Client: The site I care about on bacterial MutS has a lone phenylalanine, in a loop beside an acidic helix. I have an antibody Fv against it.

Target: MTPTSRNSESDSDAVEHEVEPVLDLHTFRPSEVADLVTEYLRACRARGFTTVELIHGKGSGALARTVHATLSRLDTVESFELGHGPRGGWGRTRVRLRN

Starting Fv: VH: QVQLQESGPGLVKPSETLSLTCAVSGYIINPLQTWGWIRQPPGKGLEWIGSIRHKGSTDYNPSLKSRVTISVDTSKNQFSLKLSSVTAADTAVYYCAGYDIVLQALDNWGQGTLVTVSS VL: QSVLTQPPSVSAAPGQKVTISCSGSSSNIGRNRVSWYQQLPGTAPKLLIYDNSRRPSGIPDRFSGSKSGTSATLGITGLQTGDEADYYCGTLDSSGRQVFGGGTKLEIK

Co-folded model of the target and the binder:
Amino acid sequence: MTPTSRNSESDSDAVEHEVEPVLDLHTFRPSEVADLVTEYLRACRARGFTTVELIHGKGSGALARTVHATLSRLDTVESFELGHGPRGGWGRTRVRLRN
Amino acid sequence: QVQLQESGPGLVKPSETLSLTCAVSGYIINPLQTWGWIRQPPGKGLEWIGSIRHKGSTDYNPSLKSRVTISVDTSKNQFSLKLSSVTAADTAVYYCAGYDIVLQALDNWGQGTLVTVSS
Amino acid sequence: QSVLTQPPSVSAAPGQKVTISCSGSSSNIGRNRVSWYQQLPGTAPKLLIYDNSRRPSGIPDRFSGSKSGTSATLGITGLQTGDEADYYCGTLDSSGRQVFGGGTKLEIK
């Protein structure tokens, strides 16, 4: 499942192999998102993940636009795209991390 | 090994301000945690008071909002609670706690400190 | 009144199993993940279950959680006298604010 994002030496061994990390942002305001996403992706990359999903919902689109603007600025991000999955109602972006 | 420790006066007079500090150790305050205060009157259940993010954005229980200020001092790795105009109804054990946004849960709690409001 | 409804108490003998229910609404449990907290007498609450059903490190697998619709359930098997505690469910409401159940006292006979 999603790894803990704490800066703890013991957590790295438990997480690196099986389940794509997912961060659910739907309860956060757009103003809160940039730092959150930045820190989460850094932690995931440090643990060896190459793909991350961010849930932002479909709503007015403001949260999704903020997430995408943030991702566009990050050098840890190789690419990203809106999700294609059948899990409607959640709105998701799939992120590919460099290396 | 995150540890949280509440500190502050255990006795507060009615109409005055209750003031507590929570020291965080084993973890540097960052965006992936929300820091909160929860209280528990003797023999009663848990009541969330409010929370703060590392850059100072707050959210408060609407029933307490007019009397609550939560603040964070990242240079000291601490956050604090002020509850103004207290009455006997504010007598409770006060906990500080960390909410891990990845786990979506309160994964670290302080030991709690009893604050008695007595006239 | 607490936002989430739990039975005030449950009881069982050592070695048996219990379940503790937590009932909410579409605006809290129905859309947000549920966590459970154990509060041993005289101590602070401790995280027992997160993300509806997951256990943090150090919590034995005889503790389990599940969620269906607007309700959640904590299961405890192989009851030990040290399990005597208050148990709280928690989640976020639609505004992202923390809400709790009223707590359930588990008594071991």
């Amino acid at each position: 499942m999603t790894p803990t994002s704490r800066n703890s030496e013991s957590d790295s061994d438990a997480v690196e192999h099986e389940v794509e990390p997912v961060l659910d942002l739907h309860t956060f305001r757009p103003s809160e998102v940039a730092d959150l996403v930045t820190e989460y992706l850094r932690a995931c990359r440090a643990r060896g993940f190459t793909t991350v999903e961010l849930i932002h919902g479909k709503g007015s689109g403001a949260l999704a636009r903020t997430v995408h603007a943030t991702l566009s600025r990050l050098d840890t991000v190789e690419s990203f795209e809106l999700g294609h999955g059948p899990r409607g109602g959640w709105g998701r972006t799939r992120v590919r991390l460099r290396n | 090994q995150v540890q949280l420790q509440e500190s502050g006066p255990g006795l507060v007079k009615p109409s005055e301000t209750l003031s507590l500090t929570c020291a965080v150790s084993g973890y540097i305050i960052n965006p992936l945690q929300t820091w909160g205060w929860i209280r528990q009157p003797p023999g009663k259940g848990l009541e969330w008071i409010g929370s703060i993010r590392h850059k100072g954005s707050t959210d408060y229980n609407p029933s307490l909002k007019s009397r609550v200020t939560i603040s964070v001092d990242t240079s000291k790795n601490q956050f604090s609670l002020k509850l103004s105009s207290v009455t006997a109804a504010d007598t409770a054990v006060y906990y500080c706690a960390g909410y891990d946004i990845v786990l979506q849960a309160l994964d670290n709690w302080g030991q709690g400190t009893l604050v008695t409001v007595s006239s | 009144q607490s936002v989430l409804t739990q039975p005030p108490s449950v009881s069982a003998a050592p070695g048996q199993k219990v379940t503790i229910s937590c009932s909410g609404s579409s605006s809290n449990i129905g859309r947000n993940r549920v966590s459970w907290y154990q509060q041993l007498p005289g101590t602070a609450p401790k995280l027992l279950i997160y993300d509806n059903s997951r256990r943090p490190s150090g919590i034995p697998d005889r503790f389990s959680g599940s969620k269906s619709g607007t309700s959640a359930t904590l299961g405890i098997t192989g009851l030990q006298t040290g399990d005597e505690a208050d148990y709280y469910c928690g989640t976020l409401d639609s505004s992202g604010r923390q809400v709790f159940g009223g707590g359930t006292k588990l008594e071991i006979k």

Consultant: All structures and outcomes here are computed, not measured. Numbering runs sequentially along each chain. HC and LC mark the antibody's heavy and light chains; unprefixed residues are the target's. Each round is compared with the reference, the best design so far.

Client: Where does HC R53→Y + HC V102→N stand against the reference?

Consultant: Behind it, as predicted. In CDR-H2, tyrosine gives up arginine's E32 salt bridge and F28 packing, hydrogen-bonding instead to the E32 and L36 backbone. In CDR-H3, polar asparagine only grazes Y40, where valine packed. Either loss could matter.

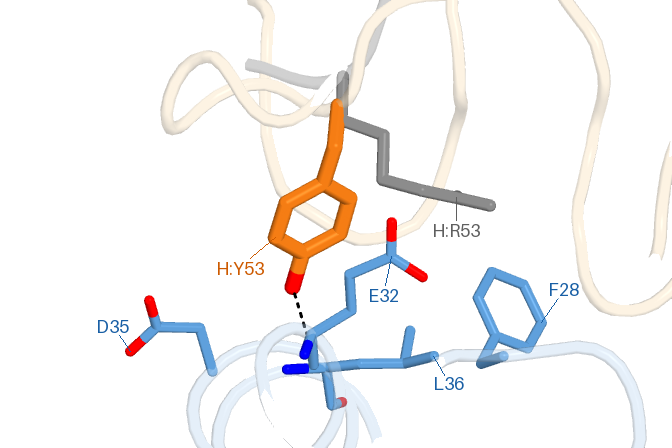
HC R53→Y near F28, E32 and L36, with old side chains gray, new ones orange and target residues blue. In every panel, a dashed line is a polar contact in that particular model; the description keeps to bonds found in a majority of the models.

Client: Is HC Q33→E + HC R53→K + LC L92→P an improvement?

Consultant: No, a large predicted step backward, with no reliable pose. HC R53 had touched F28 and E32, and LC L92 had packed against T27, but the cause can't be isolated.

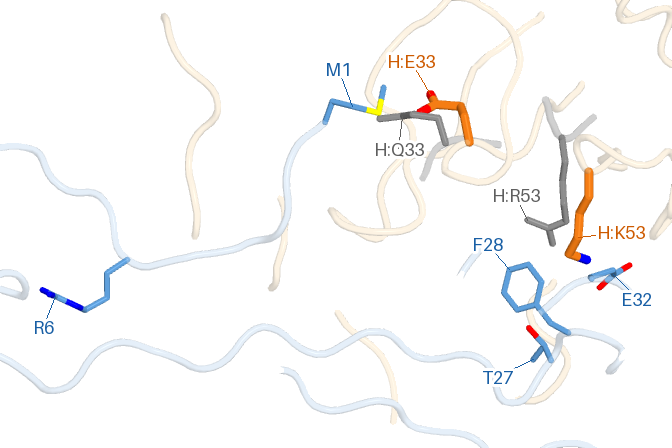
HC R53→K + HC Q33→E, with T27, F28 and E32.

Client: Does HC S57→K strengthen the hold?

Consultant: No, predicted binding weakens. Serine's hydrogen bond to R29 goes, and lysine lies against E32, which HC R53 stops packing on. A long cation probably fits poorly between two arginines.

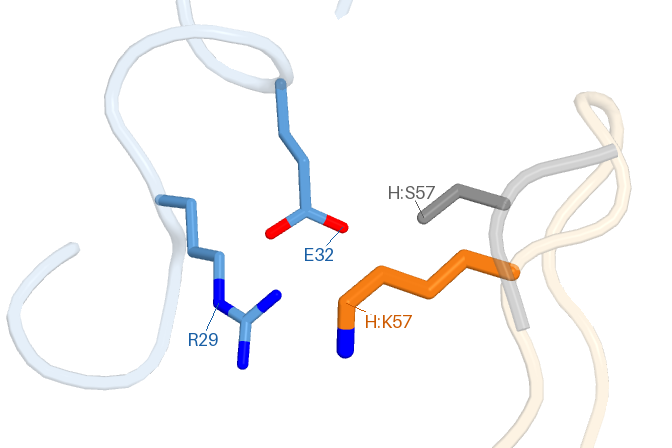
HC S57→K, with R29 and E32.

Client: Would HC L32→N + HC D100→Q bind better or worse?

Consultant: Far worse, the prediction says, and no pose is trustworthy. HC L32 had packed against E39 and Y40, whereas HC D100 only brushed T4, so losing the hydrophobic leucine is the likelier cause.

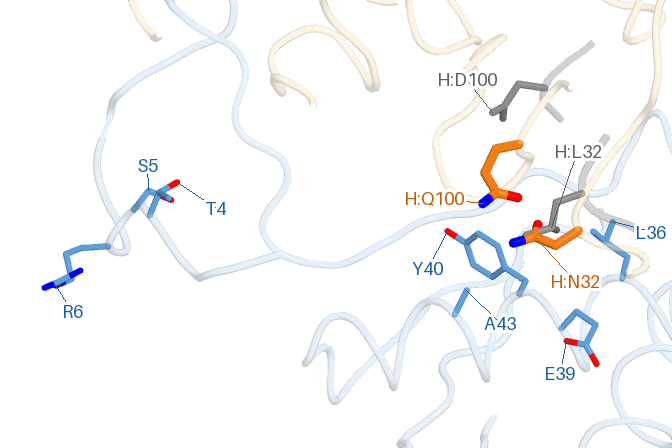
HC L32→N + HC D100→Q, with T4, E39 and Y40.

Client: Is binding preserved with HC Y27→S?

Consultant: No, it's predicted to drop. Neither side chain steadily touches the target, yet the pose shifts and LC R33 loses its salt bridge to D24. The tyrosine may support CDR-H1's shape.

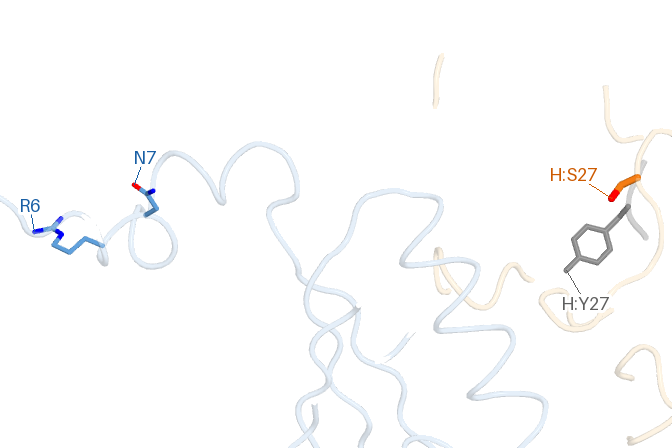
HC Y27→S, with R6 and N7.

Client: Where does HC R53→H + HC H54→P + LC L92→A land?

Consultant: Far behind in the prediction, without a dependable pose. The original residues touched F28, E32, D35 and T27. Proline might also distort CDR-H2.

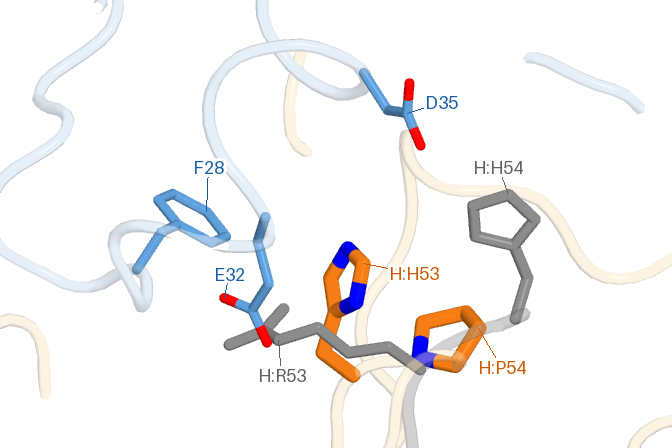
HC R53→H + HC H54→P, with F28, E32 and D35.

Client: Does HC R53→H alone improve on the reference?

Consultant: No, a predicted step backward. Histidine still packs against F28 but loses E32, and the antibody sits differently. Arginine's reach and charge seem to suit this spot better.

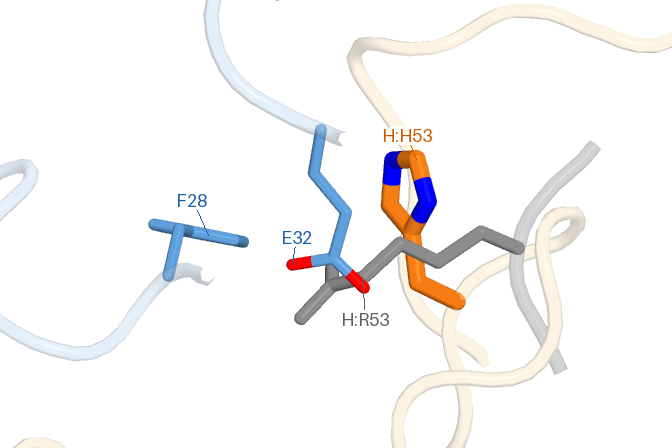
HC R53→H, with F28 and E32.

Client: Does HC L32→M + LC R31→N + LC G96→L tighten binding?

Consultant: No, modelled binding gets much weaker, and the pose is uncertain. The LC residues had only skimmed H26 and T27. Replacing HC L32 disturbs firmer packing, but no mutation is isolated.

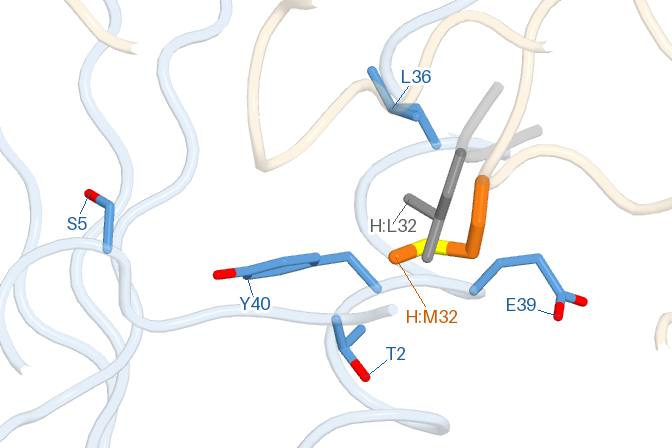
HC L32→M, with L36, E39 and Y40.

Client: Is LC G96→R better or worse?

Consultant: Better, as predicted, so it becomes the reference. Glycine in CDR-L3 hardly reached T27; arginine packs against T27 and R29. That puts two positive charges close together, but HC D59 gains a salt bridge to R29, which plausibly offsets the repulsion.

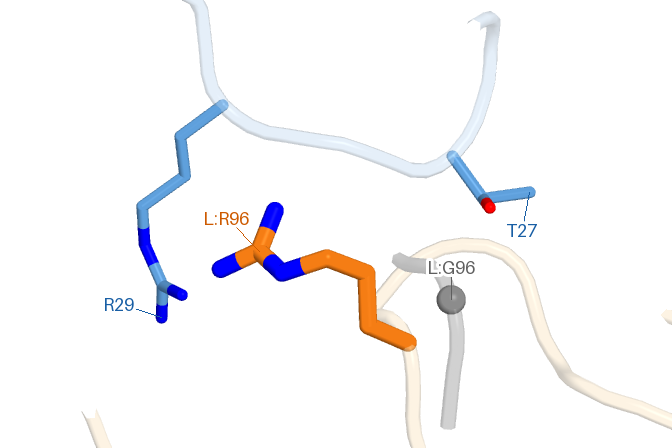
LC G96→R, with T27 and R29.

Client: Does binding survive HC P31→E + HC D59→R?

Consultant: No, it's predicted to fall sharply. Glutamate keeps proline's packing on D35 and E39 but brings negative charge beside D35. Arginine trades the R29 salt bridge for a hydrogen bond to T27's backbone. Both charges look mismatched.

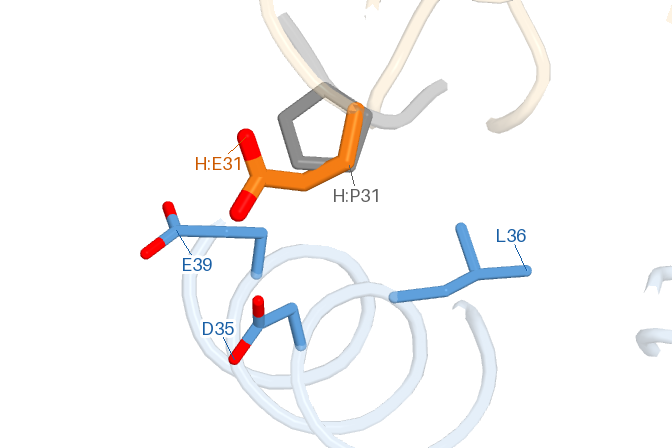
HC P31→E, with D35, L36 and E39.

Client: How does HC R53→N + HC S57→E + HC I101→L compare?

Consultant: Far behind, by prediction, with no credible pose. It disturbs the F28 and E32 contacts, serine's hydrogen bonds to R29 and E32, and isoleucine's fit against L23, F28 and L36, all at once.

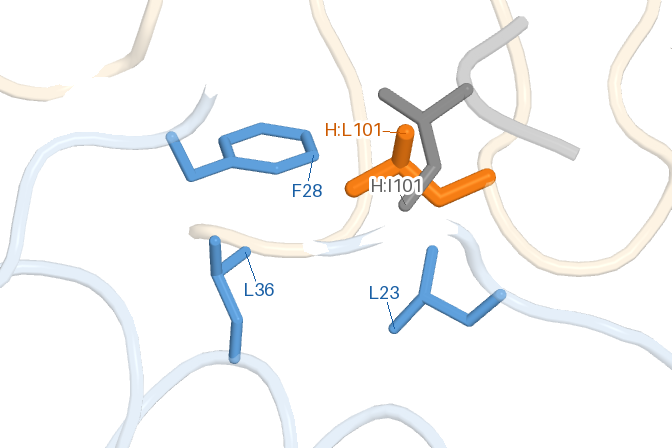
HC I101→L, with L23, F28 and L36.

Client: Is HC Y27→R + HC Y99→A + LC L92→F an advance?

Consultant: No, a predicted setback. HC Y27's packing on S5 in this reference disappears, as does LC L92's on T27, where phenylalanine may be too bulky. HC position 99 has no steady contact either way.

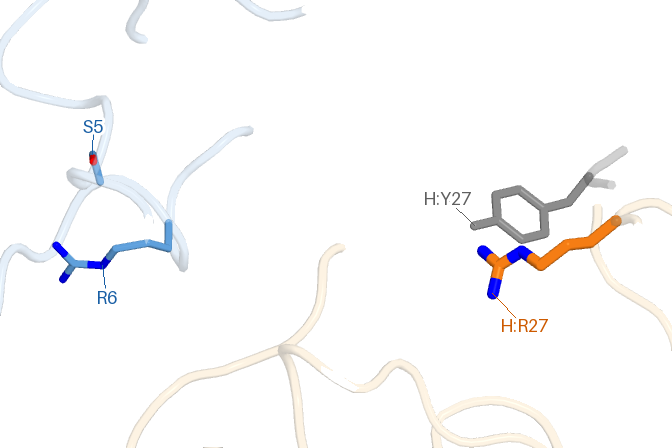
HC Y27→R, with S5 and R6.

Client: Does HC I28→V strengthen binding?

Consultant: No, predicted binding stays roughly where it was, so the reference stands. The pose moves, but neither residue steadily contacts the target.

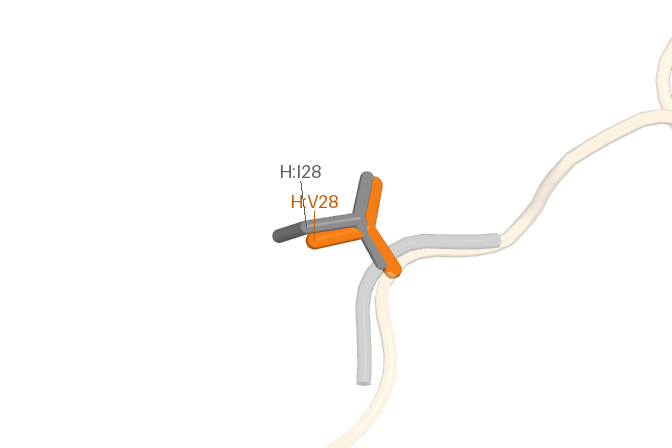
HC I28→V, with no target residue close enough to draw.

Client: Would HC H54→Y + HC D107→Y + LC R96→G do better or worse?

Consultant: Much worse, as modelled. The tyrosines lose histidine's packing on D35 and aspartate's salt bridge to R6. Glycine gives up the packing on T27 and R29, and HC S57 and HC D59 both release R29.

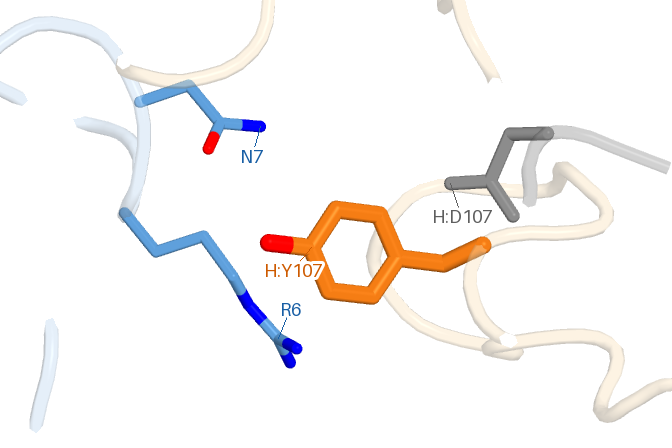
HC D107→Y, with R6 and N7.

Client: Is binding retained with HC Y99→F + HC D107→H + LC R96→G?

Consultant: No, the prediction has it reduced. HC position 99 still makes no steady contact, and the R6 salt bridge goes. Again HC D59 loses R29, suggesting that LC R96 helps hold that pair together.

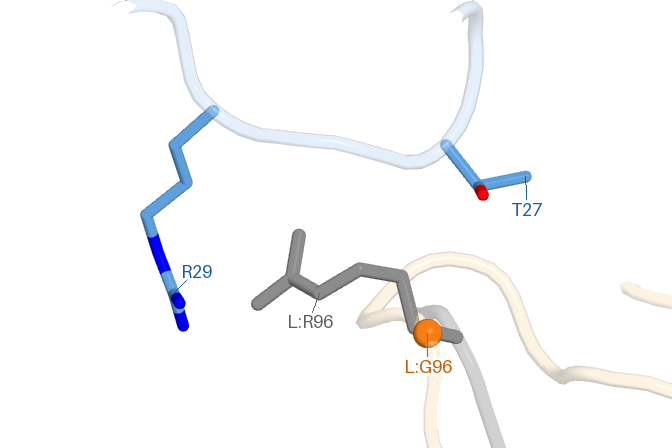
LC R96→G, with T27 and R29.

Client: Where does HC L103→R + LC R31→Y stand?

Consultant: Ahead in the prediction, and both mutations carry forward. In CDR-L1, tyrosine packs against H26, which arginine only grazed. HC position 103 has no steady contact before or after, so the ring is the likelier contributor. The gain comes despite HC R53 losing its E32 salt bridge.

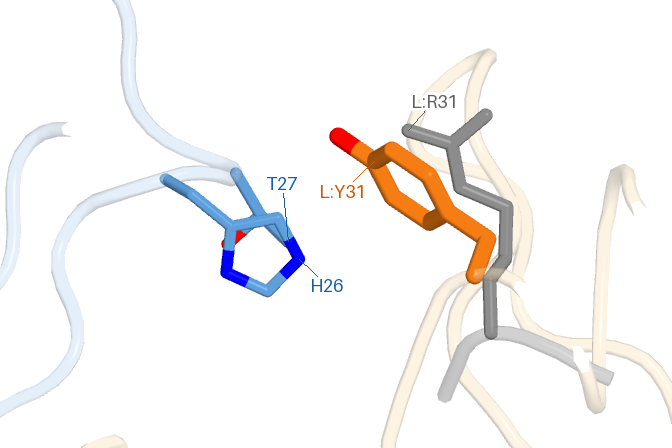
LC R31→Y, with H26 and T27.

Client: Does HC Q33→Y + HC I101→V + HC V102→I improve on that?

Consultant: Yes, a predicted improvement, and the new reference. Valine keeps F28 and L36 while releasing L23, and the larger isoleucine adds V19 to its Y40 contact. HC Y33 makes no steady contact, but the shifted pose lets LC Y50 hydrogen-bond to E20. The credit can't be divided.

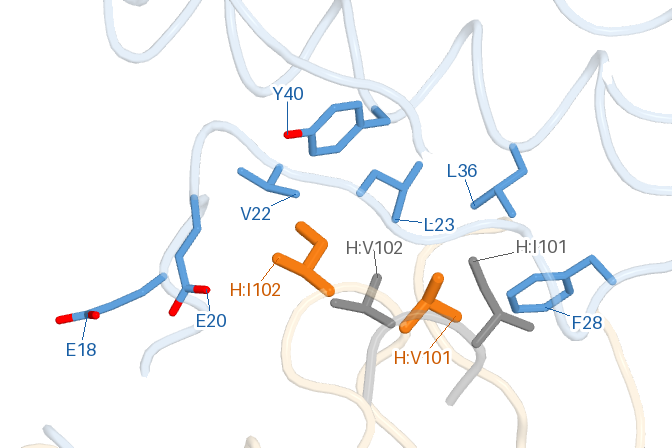
HC V102→I + HC I101→V, with L23, F28, L36 and Y40.

Client: Does HC R103→P + LC R33→L strengthen the grip?

Consultant: No, predicted binding weakens. Leucine cannot keep arginine's salt bridge to D24. Proline touches M1 where arginine skimmed E18, and the pose shifts, costing contacts with V19, E20 and R29.

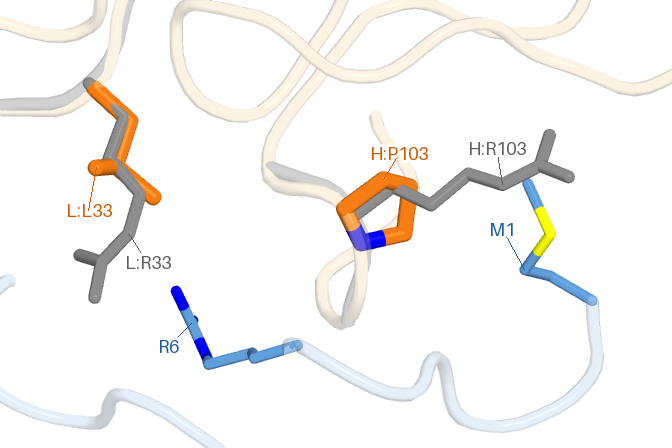
LC R33→L + HC R103→P, with M1 and R6, the old binder overlaid on the new pose.

Client: Which design is best overall?

Consultant: The one carrying HC Q33→Y + HC I101→V + HC V102→I + HC L103→R + LC R31→Y + LC G96→R. It is predicted to bind far better than the start, with a confidently modelled interface.

Final Fv: VH: QVQLQESGPGLVKPSETLSLTCAVSGYIINPLYTWGWIRQPPGKGLEWIGSIRHKGSTDYNPSLKSRVTISVDTSKNQFSLKLSSVTAADTAVYYCAGYDVIRQALDNWGQGTLVTVSS VL: QSVLTQPPSVSAAPGQKVTISCSGSSSNIGYNRVSWYQQLPGTAPKLLIYDNSRRPSGIPDRFSGSKSGTSATLGITGLQTGDEADYYCGTLDSSRRQVFGGGTKLEIK

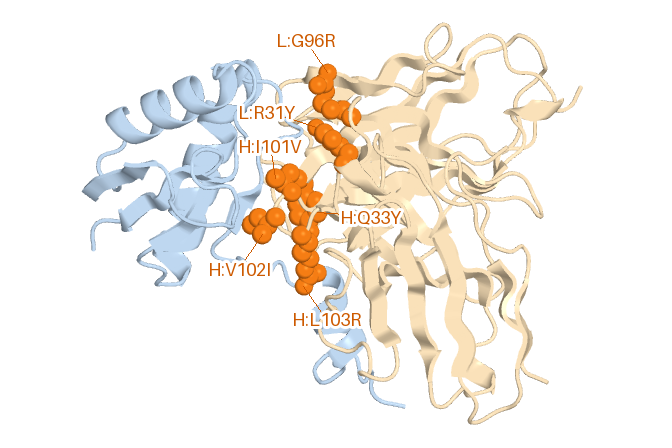
The final complex, target pale blue and binder pale orange, with changed side chains as orange spheres.

Client: So what does this target want?

Consultant: The predictions favor a hydrophobic center: branched side chains at HC 101 and HC 102 against F28, L36, V19 and Y40, leucine at HC 32 against E39 and Y40, and HC R53 lying on F28. Along the target's loop, they favor an aromatic at LC 31 for H26, leucine at LC 92 for T27, and arginine at LC 96 for T27 and R29.

Around that, they favor complementary partners: HC K55 for D35, LC R33 for D24, LC R54 for E20, and HC D59 with the small, polar HC S57 for R29.

They disfavor lysine at HC 57, histidine at HC 53, and serine at HC 27, even though it makes no steady contact. Less certainly, since these come with other mutations, they argue against an acid beside D35, replacing HC L32, and removing the charges that pair with D24 and R29.